Q: The target is the bacterial DNA repair protein RecO: MQHSLGYILRTRPYSDANVIVDLFSKQAGRITCMARPAKLRGKVQKGHLQPFRILQVELQGRGEMLRLSQTDERFRHRIPVANLLYGLYLNELILRLIPQNTSLDAMYRYYQDALQLLVESDEPMLVAMRFELALMDGLGHTLNLWNDDHNGSELIAGQRYLYSAGSGVLPYDANQPQPAGVLVSSDLLIAMREPAEMTMSDLQQQRQFLDKFWLQLVSKPFNSRKLLSF

The starting binder is a nanobody, numbered sequentially rather than by an antibody scheme: QVQLQESGGGLVQAGGSLRLSCAASGYTDIISIYGWYRQAPGKEREFVAAITEFGNTFYADSVKGRFTISRDNAKNTVYLQMNSLKPEDTAVYYCAAYSYIYPDLLYWGQGTQVTVSS

In silico complex, binder last:
């Protein structure tokens, strides 16, 4: 993996001259590497180590920690200040949910498209929620909008179902033992069949479902999510 | 723009099989989900099957076990293998394409007729 396109998701200090870089690479997926950035000249410029830029990168080395040996900026998403926190939220989703050295080519494309939509969107939380649905699917947690996943029966309007990771959309009976999961209304699932026609109430329910779902998968809430309102 | 073209419809006897194809062209990178829907005369269009970009599949209860949706990413083509066909499967079958990121983008094909004789 000598050359790739990628985004910086995060940098962290390591020493006086080195930083740890979390990269979302088109070719290699999410990877962590080491960089020695230069201020003005050099193969890795400090100014390139910013989020929301498509970089051509060169990685070198063997073993556990690759070295970022060259960067070249190819494109920059000019996300307005009002939408920057939503971009950081997308970065945290990738950092927390996509395993290292896992290539999900479709998620790279969804991330790139979501960032570009944040450049002009007046509804950046909706952009984020759409990315989250794609991420759920890419992680194997797809919502069945038509049938329960236990019996294969059509969803009954006005009913509650349990979405259980690994098992899907299950019938819900409050009087019976239930696996771990998130309650979801069949009315929400049915509304999601036509996303462009979802009401604000539907979208608020979807936001609540996504928040509860992610919390069950991770040990701590997302730091960036706390800074966003919806 | 995305264009969808169905093929493979026709007349078949009950108990027989057909394979529908849906060829996608244009800017297909935005497609997240392909679906098959059907509409019999005088009835509303109903869901048949769907497949996501990640390979997860969904089926209407009425076709589960008899129909199989699949995709060939190299050809940008989605298939519906229909086995054990019944007269009630008679309908115009439509291919549809959705995007997670661009929810206003819903594309439909022109439809292909499937007729199952008793």
């Amino acid at each position: 993996m000598q050359h790739s396109l990628g985004y910086i998701l995060r940098t962290r200090p390591y020493s006086d001259a080195n930083v740890i870089v979390d990269l979302f690479s088109k070719q290699a997926g999410r990877i962590t590497c080491m960089a020695r950035p230069a201020k003005l000249r050099g193969k890795v410029q400090k100014g390139h180590l910013q989020p929301f830029r498509i970089l051509q990168v060169e990685l070198q080395g063997r073993g556990e920690m690759l070295r970022l040996s060259q960067t070249d900026e190819r494109f920059r998403h000019r996300i307005p200040v009002a939408n920057l926190l939503y971009g950081l939220y997308l970065n945290e989703l990738i950092l927390r949910l996509i395993p290292q050295n896992t290539s999900l080519d479709a998620m790279y494309r969804y991330y790139q498209d979501a960032l570009q939509l944040l450049v002009e969107s007046d509804e950046p939380m909706l952009v984020a929620m759409r990315f989250e649905l794609a991420l759920m699917d890419g992680l194997g947690h797809t919502l069945n909008l038509w049938n329960d996943d236990h019996n294969g029966s059509e969803l009954i309007a006005g009913q509650r179902y349990l979405y259980s990771a690994g098992s899907g959309v299950l019938p819900y009976d409050a009087n019976q033992p239930q696996p771990a999961g998130v309650l979801v209304s069949s009315d929400l699932l049915i509304a999601m069949r036509e996303p462009a026609e979802m009401t604000m109430s539907d979208l608020q329910q979807q936001r609540q479902f996504l928040d509860k779902f992610w919390l069950q998968l991770v040990s701590k809430p997302f730091n960036s999510r706390k800074l966003l309102s919806f | 723009q995305v264009q969808l073209q169905e093929s493979g419809g026709g007349l078949v006897q009950a108990g027989g099989s057909l394979r529908l194809s849906c060829a996608a062209s244009g800017y297909t990178d935005i497609i997240s989900i392909y679906g098959w829907y059907r509409q019999a005369p005088g009835k509303e269009r109903e869901f048949v099957a769907a497949i996501t970009e990640f390979g997860n599949t969904f089926y209407a209860d009425s076709v589960k076990g008899r129909f199989t949706i699949s995709r060939d990413n190299a050809k940008n083509t989605v298939y519906l293998q229909m086995n054990s066909l019944k007269p009630e499967d008679t309908a115009v079958y439509y291919c549809a394409a959705y995007s997670y990121i661009y929810p206003d983008l819903l594309y439909w094909g022109q439809g292909t007729q499937v007729t199952v004789s008793s």

Where do they meet?

A: On RecO's helices spanning Ala106 to Gly138, the following loop, and a patch around Pro195. All structures and binding changes here are computed, not measured. Each mutant carries swaps in the nanobody and is compared with the template, the best design so far.

Q: Does Phe54 to His, in CDR2, outperform the template?

A: No, it is predicted to underperform badly. Phe54 nestles among RecO's Ala106, Met107, Tyr110, Asp137 and Gly138, while the mutant has no reliable docking position. Histidine is probably too small and polar for this largely nonpolar pocket.

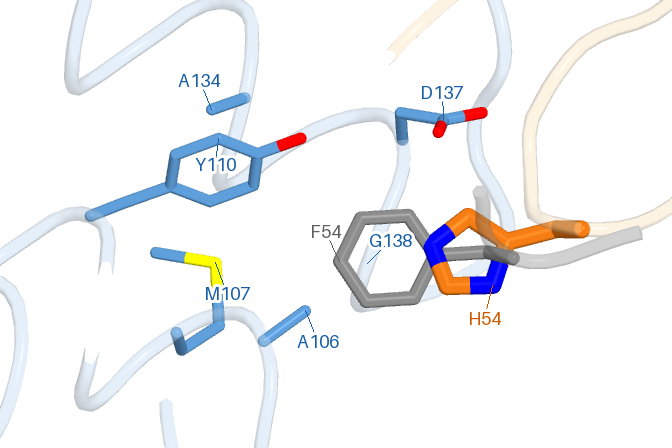
Phe54 to His near RecO's Met107 and Tyr110, with the old side chain gray, the new orange and target residues blue. Only one of the repeated predictions is pictured each time, with dashes for its possible hydrogen bonds; only those that persist from model to model count as bonds in the text.

Q: If I introduce Tyr98 to Asp, Tyr100 to Pro and Tyr102 to Ile in CDR3, does binding go down?

A: Yes, predicted binding drops steeply, and the docking becomes uncertain. Tyr98 has no stable contact, but Tyr102 touches RecO's Asp113 and Leu117, and Tyr100 lies against its Tyr110, Leu133 and Ala134 while hydrogen-bonding to Asp137. Proline cannot make that bond and may distort the loop, though no swap is isolated.

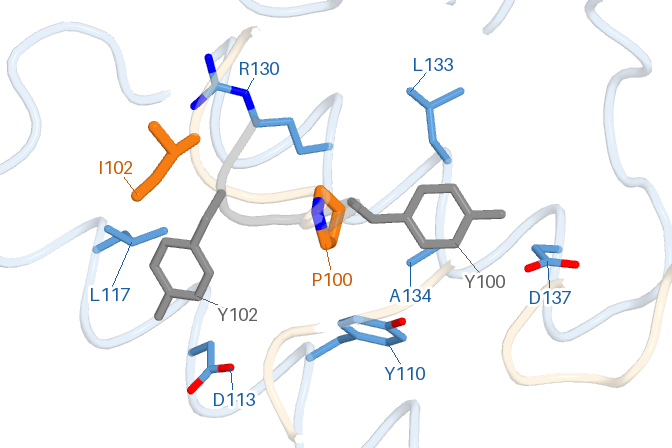
Tyr100 to Pro and Tyr102 to Ile, overlaid on the template's pose, near RecO's Tyr110, Leu117 and Asp137.

Q: Imagine changing only Phe54 to Leu. How would affinity compare?

A: Predicted affinity is far lower, again without a dependable placement. Leucine is nonpolar, so greasiness alone seems insufficient: the pocket by RecO's Met107 and Tyr110 apparently suits a broad, flat ring.

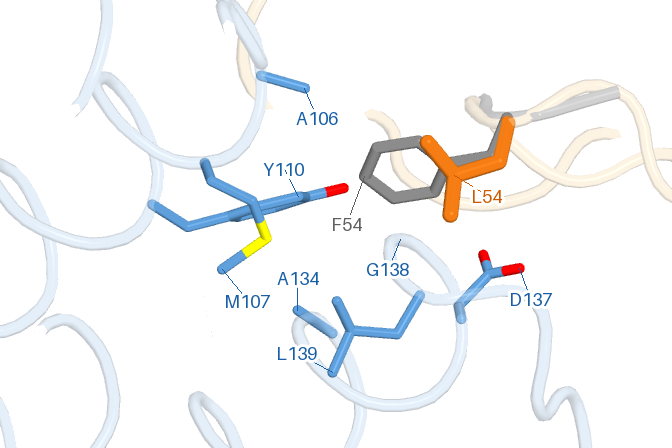
Phe54 to Leu, overlaid on the template's pose, near RecO's Met107 and Tyr110.

Q: Does Asn56 to Arg, in CDR2, beat the template?

A: Yes, it is predicted to, and becomes the template. Asparagine hydrogen-bonds to RecO's Asp137 and Thr142. Arginine keeps Thr142 and trades Asp137 for the target's Gly140 backbone. Its reach and positive charge may suit this acidic neighborhood.

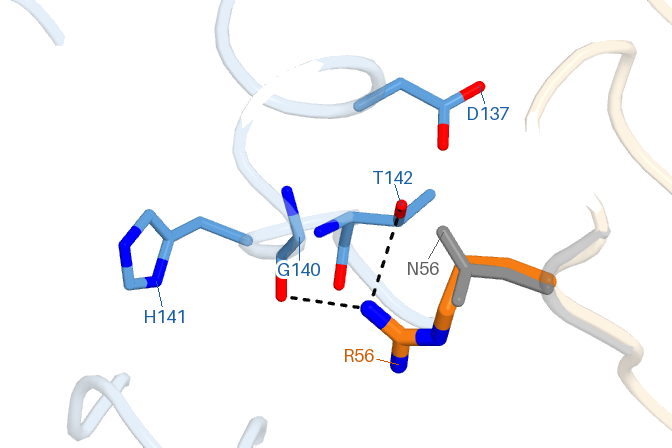
Asn56 to Arg near RecO's Asp137, Gly140 and Thr142.

Q: With Glu53 to Leu, Tyr100 to Leu and Tyr102 to Arg, does binding fall?

A: Yes, sharply in the prediction. In CDR2, Leu53 forfeits glutamate's salt bridge to RecO's Arg109 and hydrogen bond to Tyr110. Leu100 retains the target's Leu133 and Ala134 but loses Tyr110 and Asp137. Arg102 gains a salt bridge to RecO's Asp113, but the combination still loses.

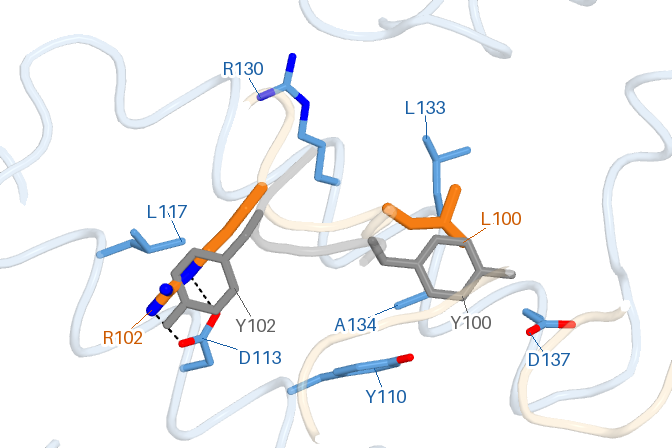
Tyr100 to Leu and Tyr102 to Arg near RecO's Tyr110, Asp113 and Asp137.

Q: How would affinity compare with Glu53 to Leu alone?

A: It is predicted to be lower. Leucine only grazes RecO's Ala106 and Tyr110, and losing the salt bridge and hydrogen bond is the likely cost. The binder's Asp61 also ends up near the like-charged target Glu154.

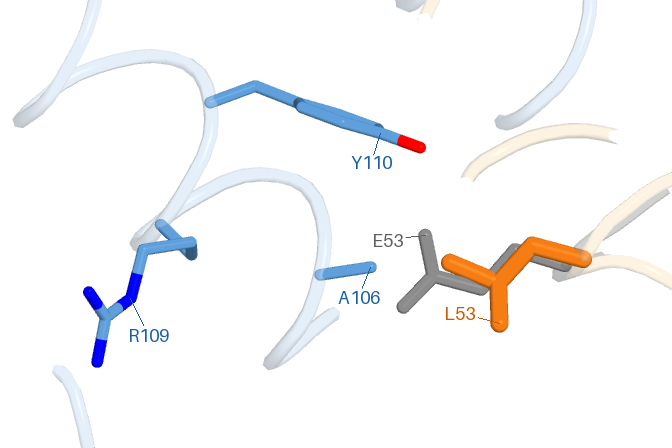
Glu53 to Leu near RecO's Ala106, Arg109 and Tyr110.

Q: Does a mutant with Asp29 to Ser, Ile30 to Val and Ile101 to Leu outperform the template?

A: Yes, by prediction, and all three carry forward. In CDR1, Ser29 only brushes RecO's Arg109, where Asp29 made a backbone hydrogen bond, and position 30 has no lasting contact either way. In CDR3, Leu101 keeps the target's Tyr110, Arg130 and Phe131 and adds Asp113, Ala114 and Leu117, while the binder's Tyr102 releases Asp113. Better filling between the helices is plausible, but the credit cannot be separated.

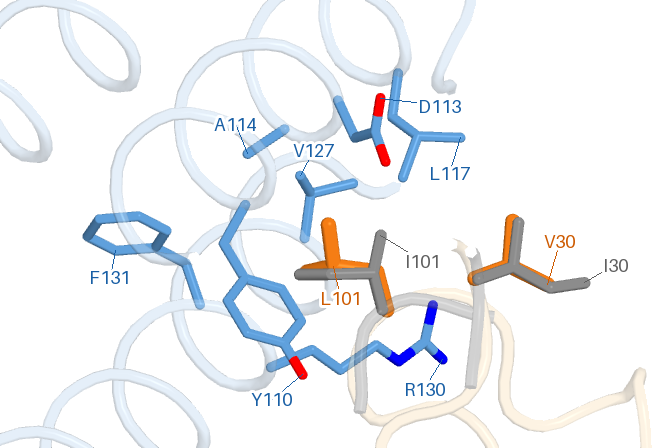
Ile101 to Leu and Ile30 to Val, with RecO's Tyr110, Leu117 and Phe131.

Q: If I introduce Tyr98 to Gly, does binding go down?

A: No, predicted binding goes up, making this the template. Tyr98 by now rests against RecO's Pro195; glycine gives that up, and the binder's Leu101 loses the target's Ala114. The contacts don't explain the gain, though glycine might let CDR3 settle more comfortably.

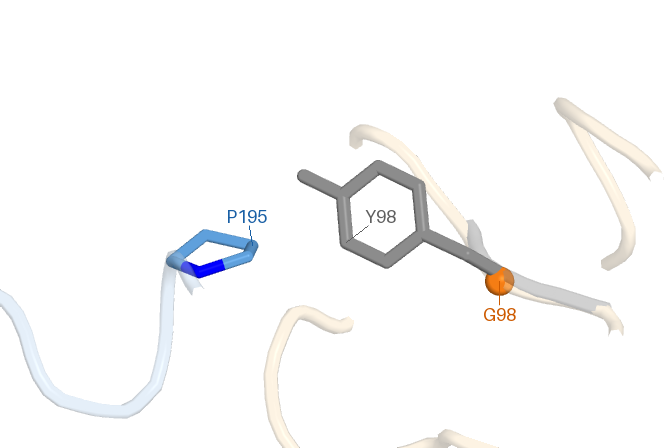
Tyr98 to Gly near RecO's Pro195.

Q: Imagine only Ser99 to Asn, in CDR3. How would affinity compare?

A: The modelled affinity is lower. Serine has no persistent target contact, asparagine skims RecO's Tyr110, and the binder's Leu101 regains the target's Ala114. None of this accounts for the decline.

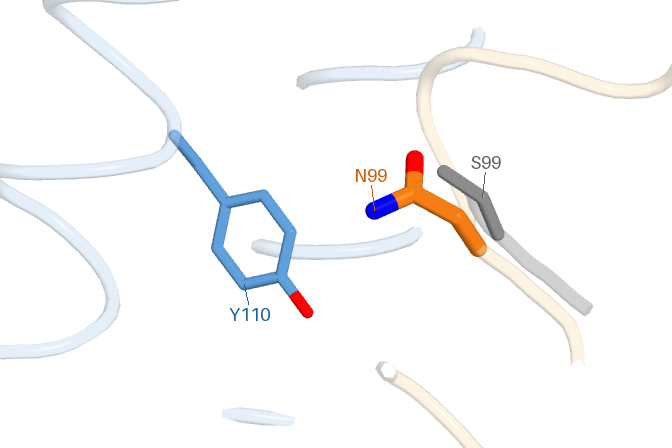
Ser99 to Asn near RecO's Tyr110.

Q: Does combining Glu53 to Asp, Tyr100 to Thr and Leu101 to Arg beat the template?

A: No, it is predicted to fall far behind, with no trustworthy docking. Aspartate shortens the reach toward RecO's Arg109, threonine removes the ring beside its Tyr110, and arginine brings positive charge near its Phe131 and Arg130. Any could contribute.

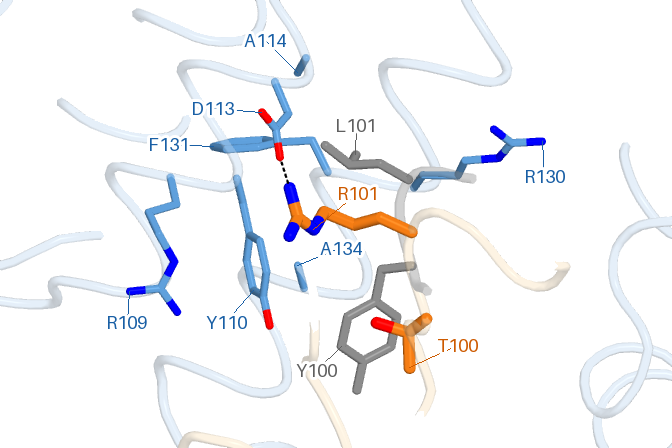
Leu101 to Arg and Tyr100 to Thr near RecO's Tyr110, Arg130 and Phe131.

Q: With Ser32 to Tyr, Tyr59 to Arg and Pro103 to Arg, does binding drop?

A: Yes, heavily in the prediction, and the placement is unresolved. In the template, CDR1's Ser32 hydrogen-bonds to RecO's Tyr110, CDR2's Tyr59 grazes its Asn147, and CDR3's Pro103 sits against its Arg130 and Pro195. Crowding at 32 or repulsion at 103 are possible causes.

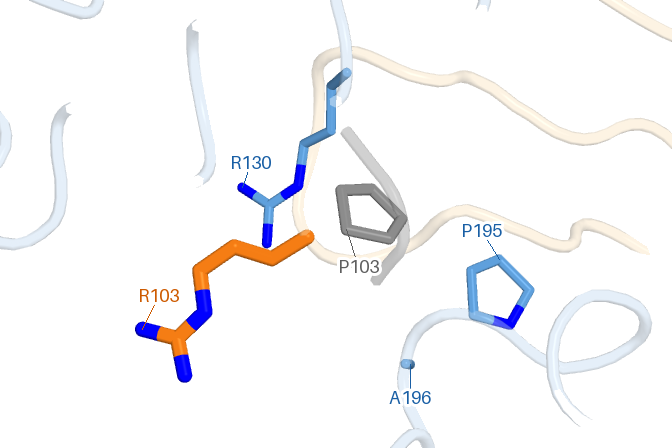
Pro103 to Arg, overlaid on the template's pose, near RecO's Arg130 and Pro195.

Q: How would affinity compare with Glu53 to Leu on the present template?

A: Predicted affinity is much lower. Leucine touches only RecO's Ala106, abandoning Arg109 and Tyr110, and the binder's Leu101 slips off the target's Leu117. Losses on two templates suggest glutamate's polar bonds matter.

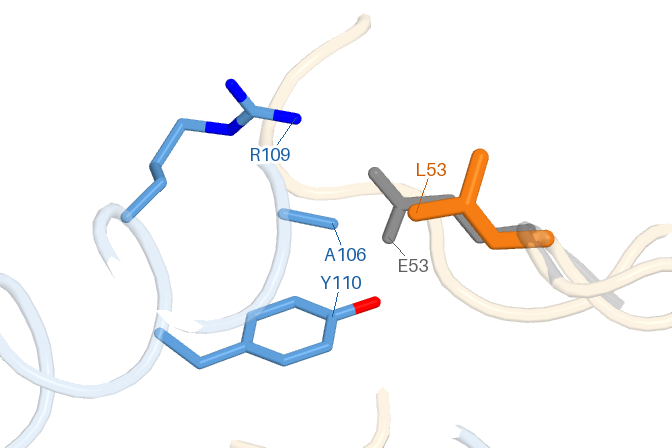
Glu53 to Leu beside RecO's Ala106, Arg109 and Tyr110.

Q: Does Tyr100 to Met outperform the template?

A: No, it is predicted to underperform greatly. Methionine keeps RecO's Leu133 and Ala134 but loses Tyr110 and Asp137, and the binder's Ser32 no longer hydrogen-bonds to that Tyr110. This lone swap suggests that the ring, its hydroxyl or both are important.

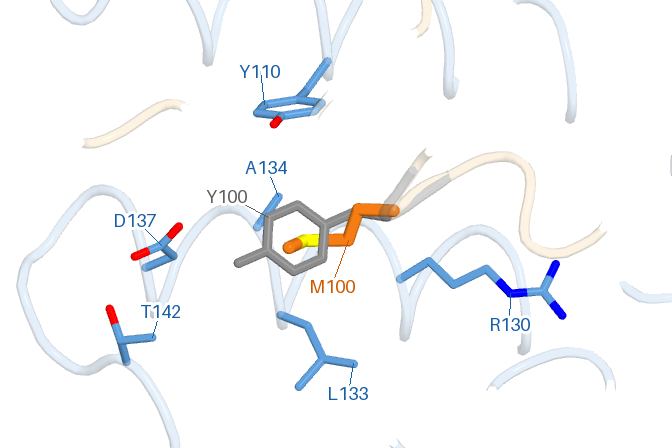
Tyr100 to Met near RecO's Tyr110, Leu133, Ala134 and Asp137.

Q: If I introduce Leu106 to Arg in CDR3, does binding go down?

A: No, it is predicted to rise, and the swap is kept. Leucine makes no steady contact, whereas arginine forms a salt bridge with RecO's Glu194, probably a useful addition at the rim. The binder's Leu101 also recovers the target's Ala114.

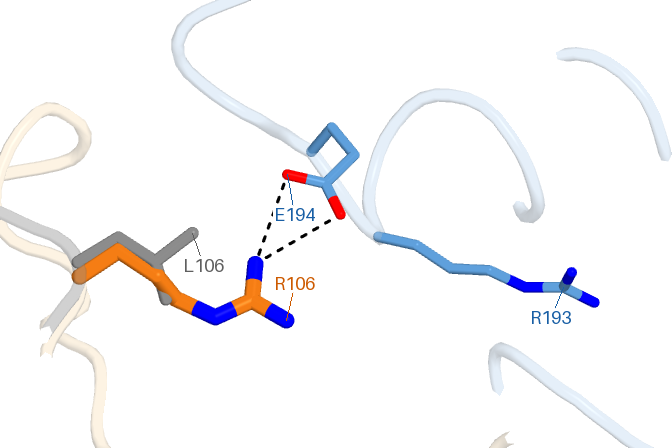
Leu106 to Arg near RecO's Arg193 and Glu194.

Q: Imagine Arg56 to His, Tyr102 to Phe and Pro103 to Ala together. How would affinity compare?

A: Computed affinity is far lower. Arg56 by now forms a salt bridge with RecO's Asp149; histidine loses it, though it hydrogen-bonds to Asp137 and Thr142. Phe102 has only a faint touch on the target's Leu117, which the binder's Leu101 loses, while Ala103 keeps proline's partners. The blame cannot be apportioned.

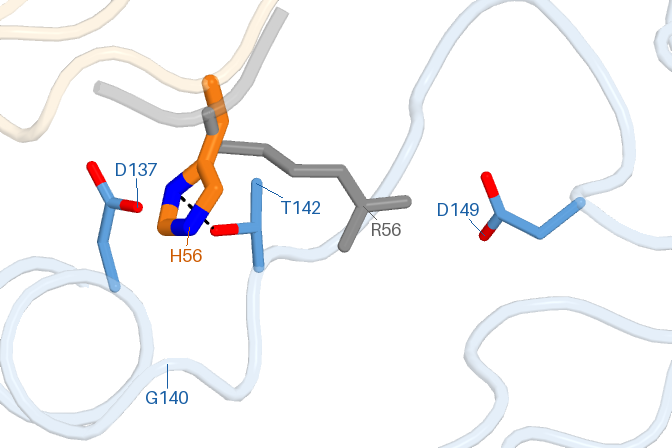
Arg56 to His near RecO's Asp137, Thr142 and Asp149.

Q: Which design is best overall?

A: The one carrying Asp29 to Ser, Ile30 to Val, Asn56 to Arg, Tyr98 to Gly, Ile101 to Leu and Leu106 to Arg. It is predicted to bind far better than the start, with a confidently modelled interface: QVQLQESGGGLVQAGGSLRLSCAASGYTSVISIYGWYRQAPGKEREFVAAITEFGRTFYADSVKGRFTISRDNAKNTVYLQMNSLKPEDTAVYYCAAGSYLYPDLRYWGQGTQVTVSS

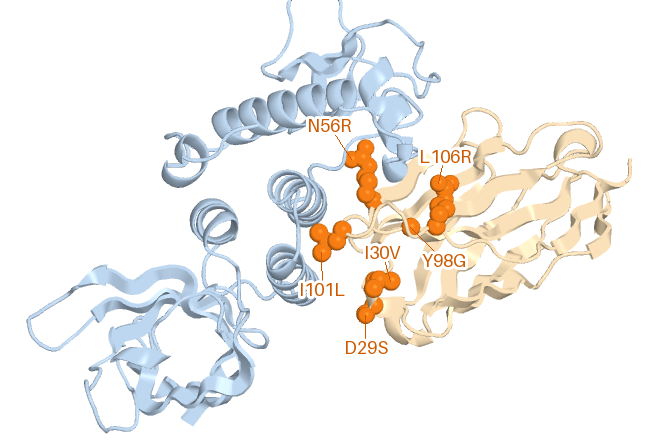
The final complex, with RecO pale blue, the nanobody pale orange and side chains changed from the start as orange spheres.

Q: What does this target want from a binder?

A: The predictions favor a core around RecO's Tyr110: the binder's Phe54 in the nonpolar pocket, Tyr100 offering a ring and a hydrogen bond to target Asp137, and Glu53 pairing with target Arg109. Leucine at 101 appears to suit the space between the helices, though it arrived with other swaps. At the edges, they favor arginines at 56 and 106, facing RecO's Asp149 and Glu194, and glycine over tyrosine at 98. They argue against smaller or nonaromatic replacements at 54 and 100, leucine at 53 and asparagine at 99.